Side-chain swaps in a minibinder for a mycobacterial ATP-binding protein

The target is an ATP-binding protein from Mycobacterium, possibly a single domain of it: MTAVSHSHTPTTSLRRVGLADPLTAAGLRHDLGYWLQRVVTPPISATRYADILCSVNEALANCAEHAYDKQPVPGAITLQATYDADRHTVRVCVADHGAWRPPVSDGDDLRGRGLALMQALADRCTVERHPEGTMICLDYDTSPD

The starting binder is: EKYDKKIIKEIIKSLKEILKQNNLEDIQRILFDAMLKIQDRSVYSSDRELYKLLRKIVRKYFGYKIKGDFKKAKNYIKKEIKKLEKML

Structure prediction before any mutation:
């Protein structure tokens, strides 16, 4: 198969599911980092790589810390990533299946406050909250500079 | 209740380096590298609180920077360095 034979290259994806605990969250981040380095062409810039890993890490860590602090058994985290080579776009979605909880009005920055960081680092940030869980999707332009 | 002093020293080093930078990309790179590296070392419960502390510092720094309050951001970082040095 050659890229010249068609107008669109195939989309490459990663999907992982694990328990919402700190070890799993770190492992998912490592898997994403490894995947990005293998699939993004031309090679992803160091700045974009760090932006993606840092912003996705906030989503993963919030799931792991939320589930551990509030429940005796952690829920699930789903990580989905896609790379569209024609559009130079990486999309990463992180979903948990825990019960939605309203924000607590206090000075604690660990929950919900990571959203500002995610919004600052991603080109687009979409948050969907449902009774069955929360999904955050982050889009990044990986075009060469 | 005692924290790994090696991790505390690494956090302090990164925060001091950030204060020397005038380039946003370099500041972001240093900060993110430090946070992710400490996560890798701090999966264990006591060191995980240092990771959570660094994440909070990162979030607050970006909050000031996004609002254009760069002077407040640097002053905040200076205060956090002093707090961390007292933990050594």
């Amino acid at each position: 198969m050659t890229a010249v034979s068609h107008s669109h290259t195939p989309t490459t994806s990663l999907r992982r599911v694990g328990l919402a605990d700190p070890l799993t969250a770190a492992g998912l981040r490592h898997d994403l980092g490894y995947w990005l380095q293998r699939v993004v062409t031309p090679p992803i810039s160091a700045t974009r790589y760090a932006d993606i890993l840092c912003s996705v890490n906030e989503a993963l860590a919030n799931c792991a810390e939320h589930a551990y602090d509030k429940q005796p058994v952690p829920g699930a985290i789903t990580l989905q990533a896609t790379y569209d080579a024609d559009r130079h776009t990486v999309r990463v979605c992180v979903a948990d299946h825990g019960a939605w909880r309203p924000p607590v009005s206090d000075g604690d920055d660990l929950r919900g406050r990571g959203l500002a960081l995610m919004q600052a680092l991603a080109d687009r940030c979409t948050v969907e909250r449902h009774p069955e869980g929360t999904m955050i999707c982050l889009d990044y332009d990986t075009s060469p500079d | 209740e005692k924290y790994d002093k090696k991790i505390i020293k690494e956090i302090i080093k990164s925060l001091k380096e950030i204060l020397k930078q005038n380039n946003l990309e370099d500041i972001q790179r240093i900060l993110f590298d430090a946070m992710l590296k400490i996560q890798d070392r701090s999966v264990y419960s006591s060191d995980r609180e240092l990771y959570k502390l660094l994440r909070k510092i990162v979030r607050k720094y970006f909050g000031y920077k996004i609002k254009g309050d760069f002077k407040k951001a640097k002053n905040y970082i200076k205060k956090e360095i002093k707090k961390l040095e007292k933990m050594l």

All structures and binding effects described here come from prediction, and none has been measured.

Trial 1. Problem: With the starting binder as the reference, what does R55M in its helix 3 do? Solution: The swap is predicted to be harmful. It trades a positive charge for a flexible hydrophobic chain, but neither version docks reliably in the model, so contacts cannot explain the decline. The reference stays.

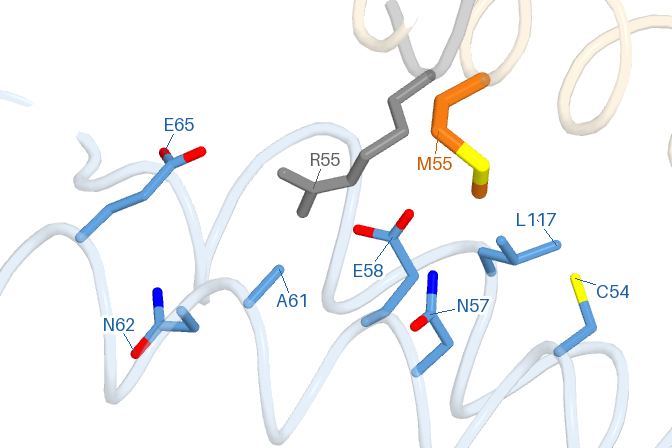
R55M is shown near target N57, E58 and E65, with the old side chain gray, the new one orange and target residues blue, as in all close-ups. Dashes in these pictures mark polar contacts in a single prediction; the discussion ignores those that don't recur across predictions.

Trial 2. Problem: How does R59N, one turn further along helix 3, compare? Solution: It is inferior by the score. Asparagine is shorter than arginine and uncharged, but the binder's placement is uncertain with either, which leaves the cause open. R59 is kept.

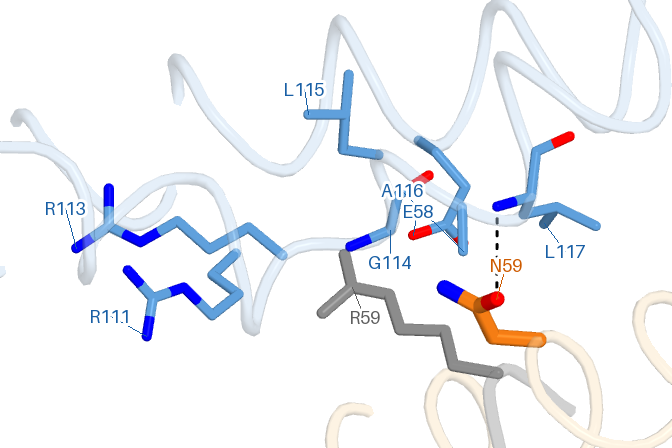
R59N is shown near target E58, R113 and L117.

Trial 3. Problem: What follows from L36F in the binder's helix 2? Solution: The variant is more likely to bind, by the model. The previously unsettled binder now takes a definite position, with F36 lying against target R29, L53, C54 and N57. A broad, flat ring probably anchors it by covering both hydrophobic side chains and the stems of polar ones. This becomes the reference.

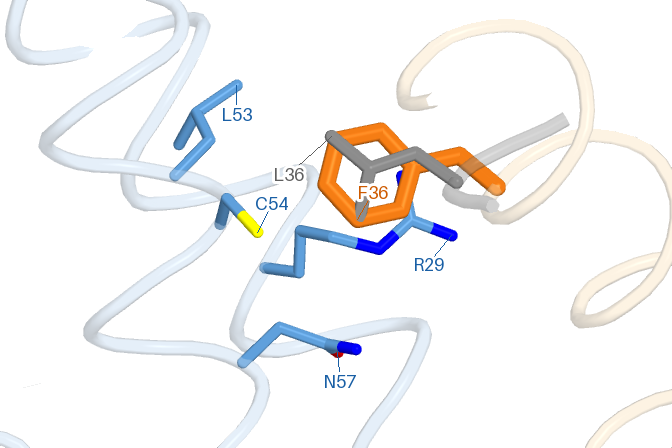
L36F is shown with target R29, L53, C54 and N57.

Trial 4. Problem: Does I66Q, in helix 3, help or hurt? Solution: It is predicted to be helpful. Isoleucine rested on target A120, whereas glutamine only grazes A116 and A120. These lighter contacts do not explain the gain, though a polar side chain may suit a partly exposed edge. Q66 is carried forward.

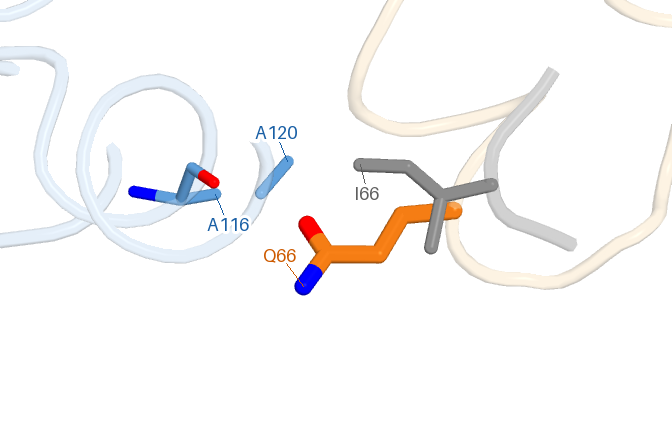
I66Q is shown with target A116 and A120.

Trial 5. Problem: What is the effect of E25A in helix 2? Solution: The swap is predicted to be harmless, with no clear benefit. Glutamate merely brushed target T47, and alanine makes no lasting contact, so there is apparently little to lose here. The reference keeps E25.

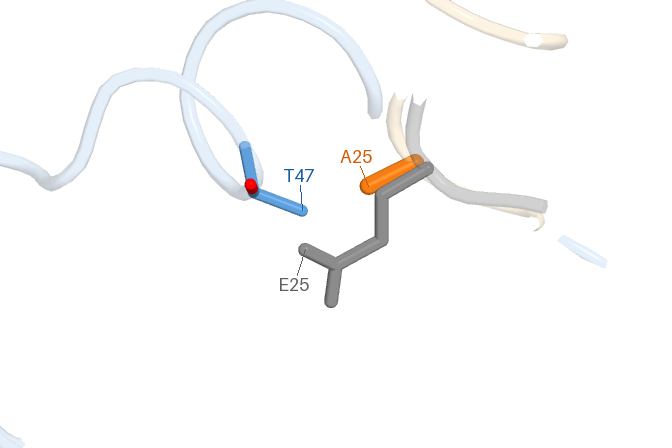
E25A is shown with target T47.

Trial 6. Problem: How does the binder fare with F32I in helix 2? Solution: It is expected to be a much stronger binder. Phenylalanine touched target A50, C54 and L121, while isoleucine keeps only A50 and C54. The smaller hydrophobic side chain may let the helix sit more comfortably against these two small residues, so fit seems to matter more than reach. I32 joins the reference.

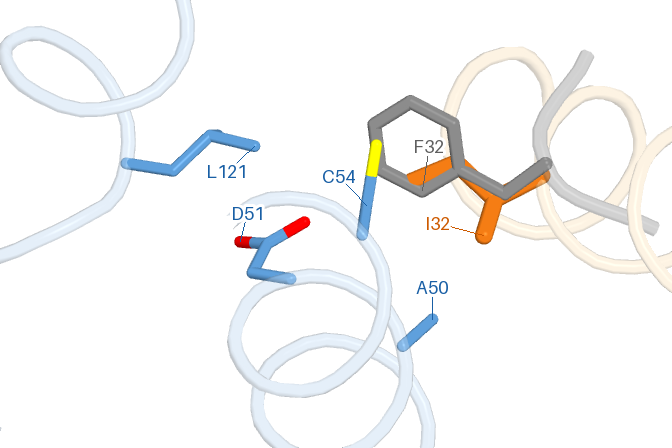
F32I is shown with target A50, C54 and L121.

Trial 7. Problem: What happens with F36Y+Y44F+Y51D, spanning helix 2, the following loop and helix 3? Solution: The variant is far less likely to bind, by the model, and no longer docks reliably. In the reference, F36 occupies its patch around target L53, Y44 leans on target L23, and Y51 hydrogen-bonds to target N57. Burying a new hydroxyl at 36 or shortening 51 to a charged aspartate could be costly, but no swap is isolated. All three are dropped.

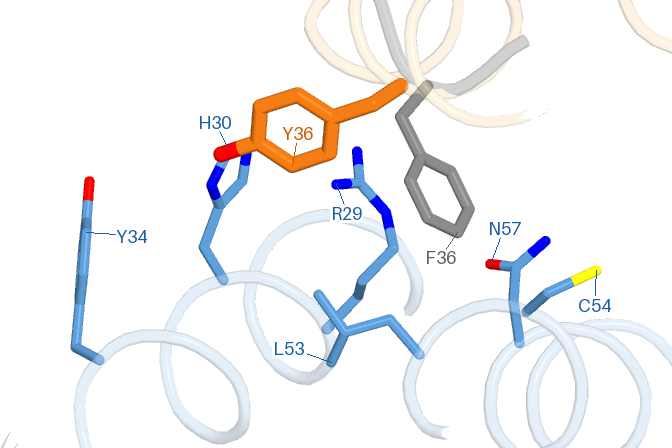
F36Y, from the variant laid onto the earlier design's pose, is shown with target R29, L53, C54 and N57.

Trial 8. Problem: What does F36I do alone? Solution: It is predicted to be very harmful. Isoleucine keeps target L53 and C54 and adds A50, but lets go of target R29 and N57. The binder shifts, and its Q28 loses a hydrogen bond to target D51. New contacts, including a salt bridge from binder R29 to target D51, do not compensate. A compact, branched chain probably cannot span the ring's patch, and F36 stays.

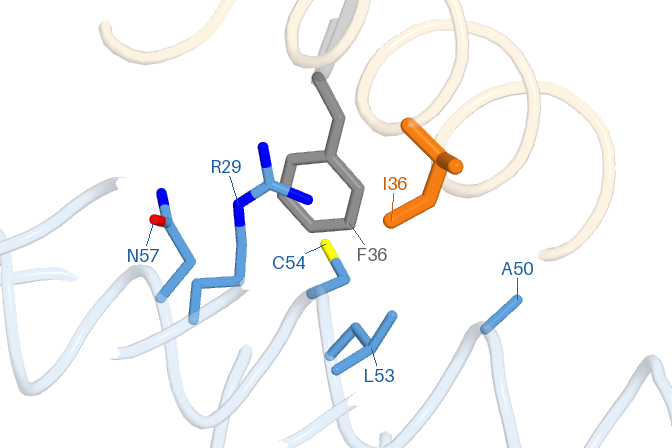
F36I is shown with target R29, A50, L53, C54 and N57.

Trial 9. Problem: How does R29E+F36I+Q39K, all in the binder's helix 2, compare with the reference? Solution: It is far inferior by the score. No dependable placement remains. Previously, binder R29 lay against target A46, F36 filled its patch, and Q39 touched target A26 while hydrogen-bonding to target R29 and N57. Lysine might be repelled by that target arginine, but F36I is already very costly alone, so the other swaps cannot be judged. None is kept.

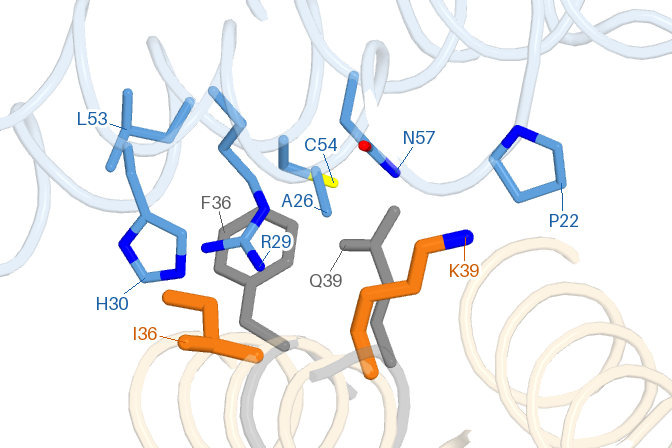
F36I and Q39K, from the variant laid onto the earlier design's pose, are shown with target A26, R29, L53 and N57.

Trial 10. Problem: With I32 and Q66 in place, what does F36L do? Solution: The result is expected to be a much weaker binder. Leucine reaches only target A50 and C54, giving up target R29, L53 and N57. The binder again shifts, gaining some contacts but losing its Q28 bond to target D51 and its D40 packing against target H30. Hydrophobicity alone seems insufficient here, and the ring stays.

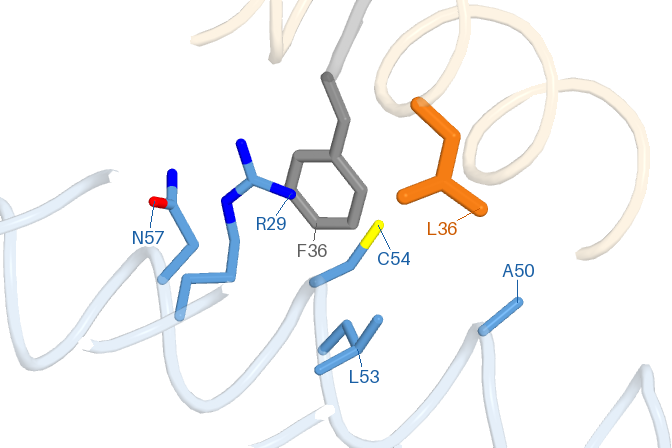
F36L is shown with target R29, A50, L53, C54 and N57.

Trial 11. Problem: What comes of R48Y in helix 3? Solution: The swap is predicted to be helpful. Arginine touched target P22 and formed a salt bridge with target E65. Tyrosine lies against both and hydrogen-bonds to E65. Aromatic rings pair well with proline, and the hydroxyl preserves a polar link, which may outweigh the lost charge pair. Y48 enters the reference.

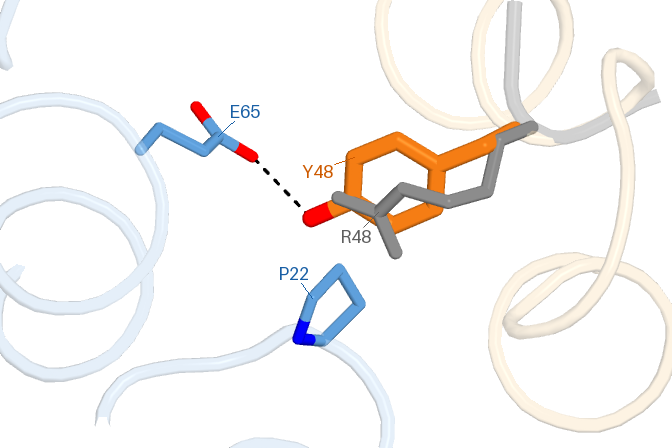
R48Y is shown with target P22 and E65.

Trial 12. Problem: Does K52R in helix 3 change the picture? Solution: It is about level with the reference by the score. Lysine only skimmed target E65, and arginine forms a salt bridge with it. Surface charge pairs compete with water, which may be why this one adds so little. K52 stays in the reference.

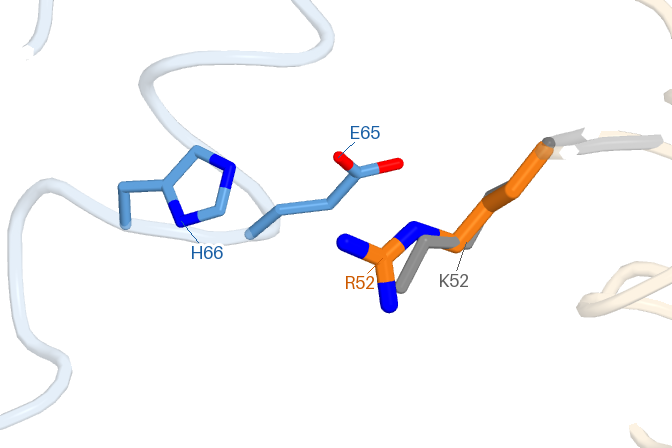
K52R is shown with target E65 and H66.

Trial 13. Problem: What is the outcome of E25Q+D40T+Q66A, across helices 2 and 3? Solution: The combination is predicted to be very harmful. D40 formed a salt bridge with target R29 and both hydrogen-bonded to and rested against target H30. Shorter in polar reach and uncharged, threonine only brushes that arginine. Positions 25 and 66 lose just faint contacts with target T47 and A120. D40T is thus the likeliest cause, though it is not tested alone. The reference stands.

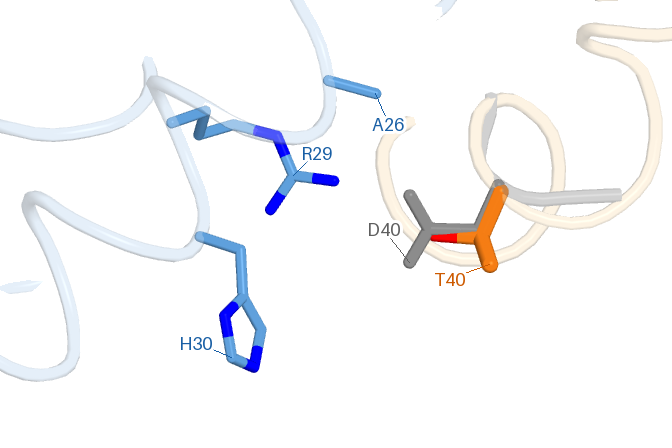
D40T is shown with target A26, R29 and H30.

Trial 14. Problem: How does K52R+R59Y+F62V, all in helix 3, fare? Solution: It is superior by the score. R52 again forms its salt bridge with target E65. Position 59 exchanges a salt bridge with target E58 for a tyrosine lying against target R113. V62 keeps phenylalanine's contacts with target L117 and L121 but gives up A120. Since K52R alone changed little, the gain plausibly involves the ring beside arginine, the smaller hydrophobic residue, or both. All three are carried forward.

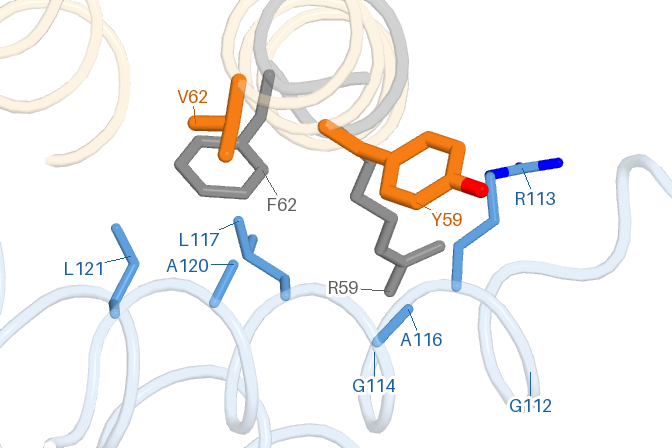
R59Y and F62V are shown with target R113, L117, A120 and L121.

Trial 15. Problem: What does Y48E+R52K+Y59L do to the same helix? Solution: The variant is less likely to bind, by the model. E48 loses tyrosine's hold on target P22 and E65, and K52 loses the salt bridge to E65. L59 broadens its contacts from target R113 to include E58, L110 and L117. Replacing the ring at 48 with an acid near a target acid may outweigh that, although the effects cannot be separated. The swaps are discarded.

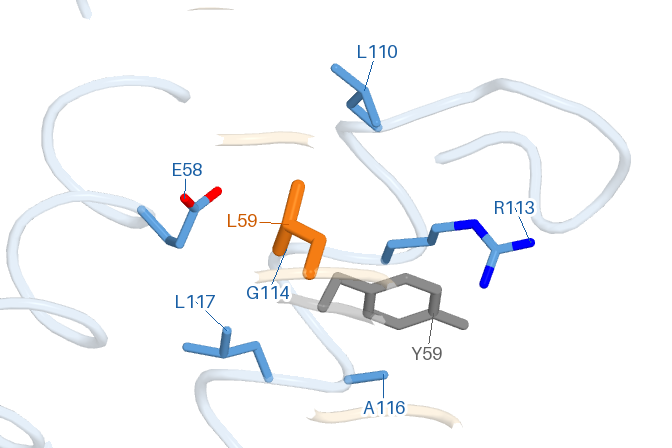
Y59L is shown with target E58, L110, R113 and L117.

Trial 16. Problem: What effect has L84F in helix 4? Solution: It is predicted to be harmless but no improvement. Neither side chain makes steady contact with the target, which probably explains the indifference. A new hydrogen bond from binder R55 to target N62 brings no evident gain. L84 remains.

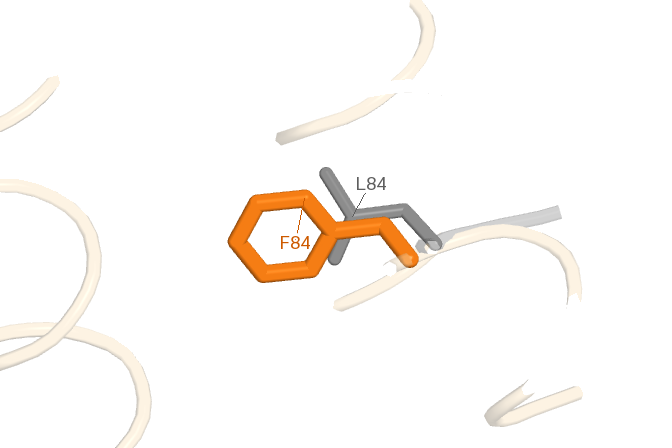
L84F is shown with no target residue close enough to draw.

Trial 17. Problem: How does Q39N in helix 2 compare? Solution: The variant is expected to bind about as well as the reference. The shorter amide keeps the hydrogen bond to target R29 but loses target A26 and N57, while binder Y44 gains a hydrogen bond to target D21. Either the lost contacts matter little or the new bond offsets them. Q39 is retained.

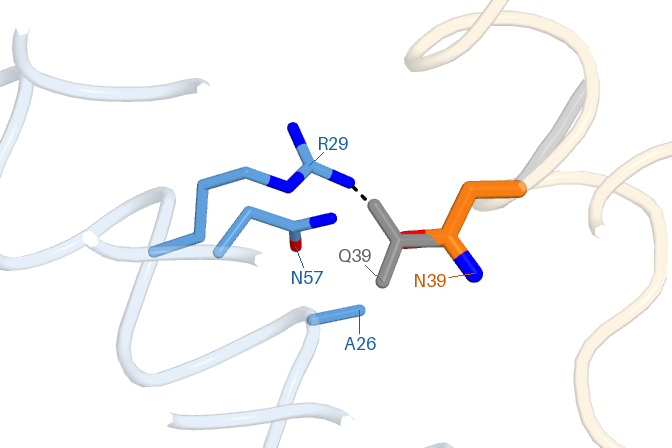
Q39N is shown with target A26, R29 and N57.

Trial 18. Problem: What results from Q28M+Q39F+K56E, across helices 2 and 3? Solution: The variant is expected to be a far weaker binder. M28 trades a hydrogen bond to target D51 for contact with target L121. F39 rests on target P22, A25 and A26 but cannot hydrogen-bond to target R29 or N57. E56 forms a salt bridge with target R113, which lysine only grazed. Leaving polar target groups without their partners may cost more than the new contacts return, but no single swap can be blamed. None is adopted.

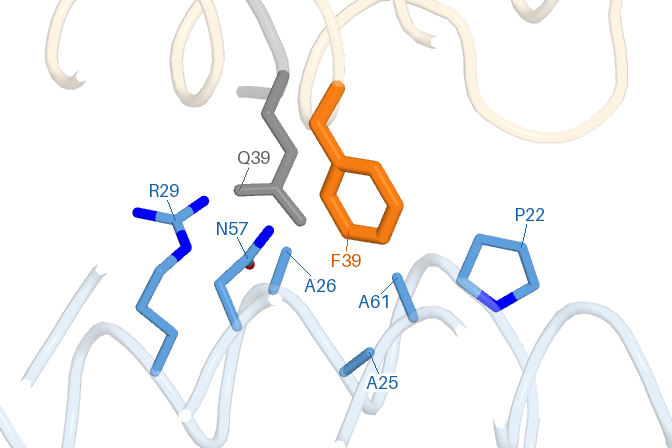
Q39F is shown with target P22, A25, A26, R29 and N57.

The best design overall is the reference from trial 14, carrying F32I+L36F+R48Y+K52R+R59Y+F62V+I66Q. It is far superior to the start by the score, and its interface is predicted with confidence.

Its sequence is: EKYDKKIIKEIIKSLKEILKQNNLEDIQRILIDAMFKIQDRSVYSSDYELYRLLRKIVYKYVGYKQKGDFKKAKNYIKKEIKKLEKML

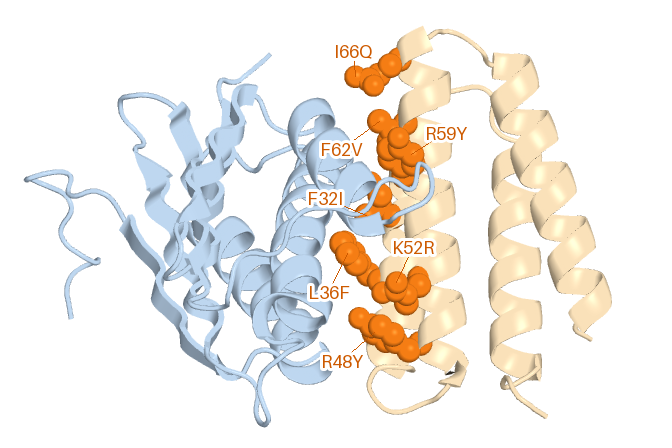
The whole final complex is shown with the target pale blue, the binder pale orange and the side chains that differ from the start as orange spheres.

Against this target, the predictions favor a binder whose helices 2 and 3 carry the interface. The clearest needs are phenylalanine at binder position 36, spanning target R29, L53, C54 and N57, and a smaller hydrophobic residue such as isoleucine at 32, against target A50 and C54. Tyrosine suits 48, beside target P22 and E65, and glutamine does better than isoleucine at 66. Tyrosine at 59, against target R113, and valine at 62, against target L117 and L121, are supported only as part of a combination.

The predictions also favor keeping the polar partners, though the evidence comes mostly from grouped swaps: binder D40 for target R29 and H30, an amide at 39 for target R29, binder Q28 for target D51, and binder Y51 for target N57. In the final model, binder V43 and Y44 cover target L23, and binder R55 pairs with target E58 and E65. Positions 25, 52 and 84 tolerate the single swaps tried. Avoid leucine or isoleucine at 36 and phenylalanine at 32, be wary of an acid at 48 or of trading hydrogen bonds for hydrophobic bulk, and do not assume that an extra contact or salt bridge improves predicted binding.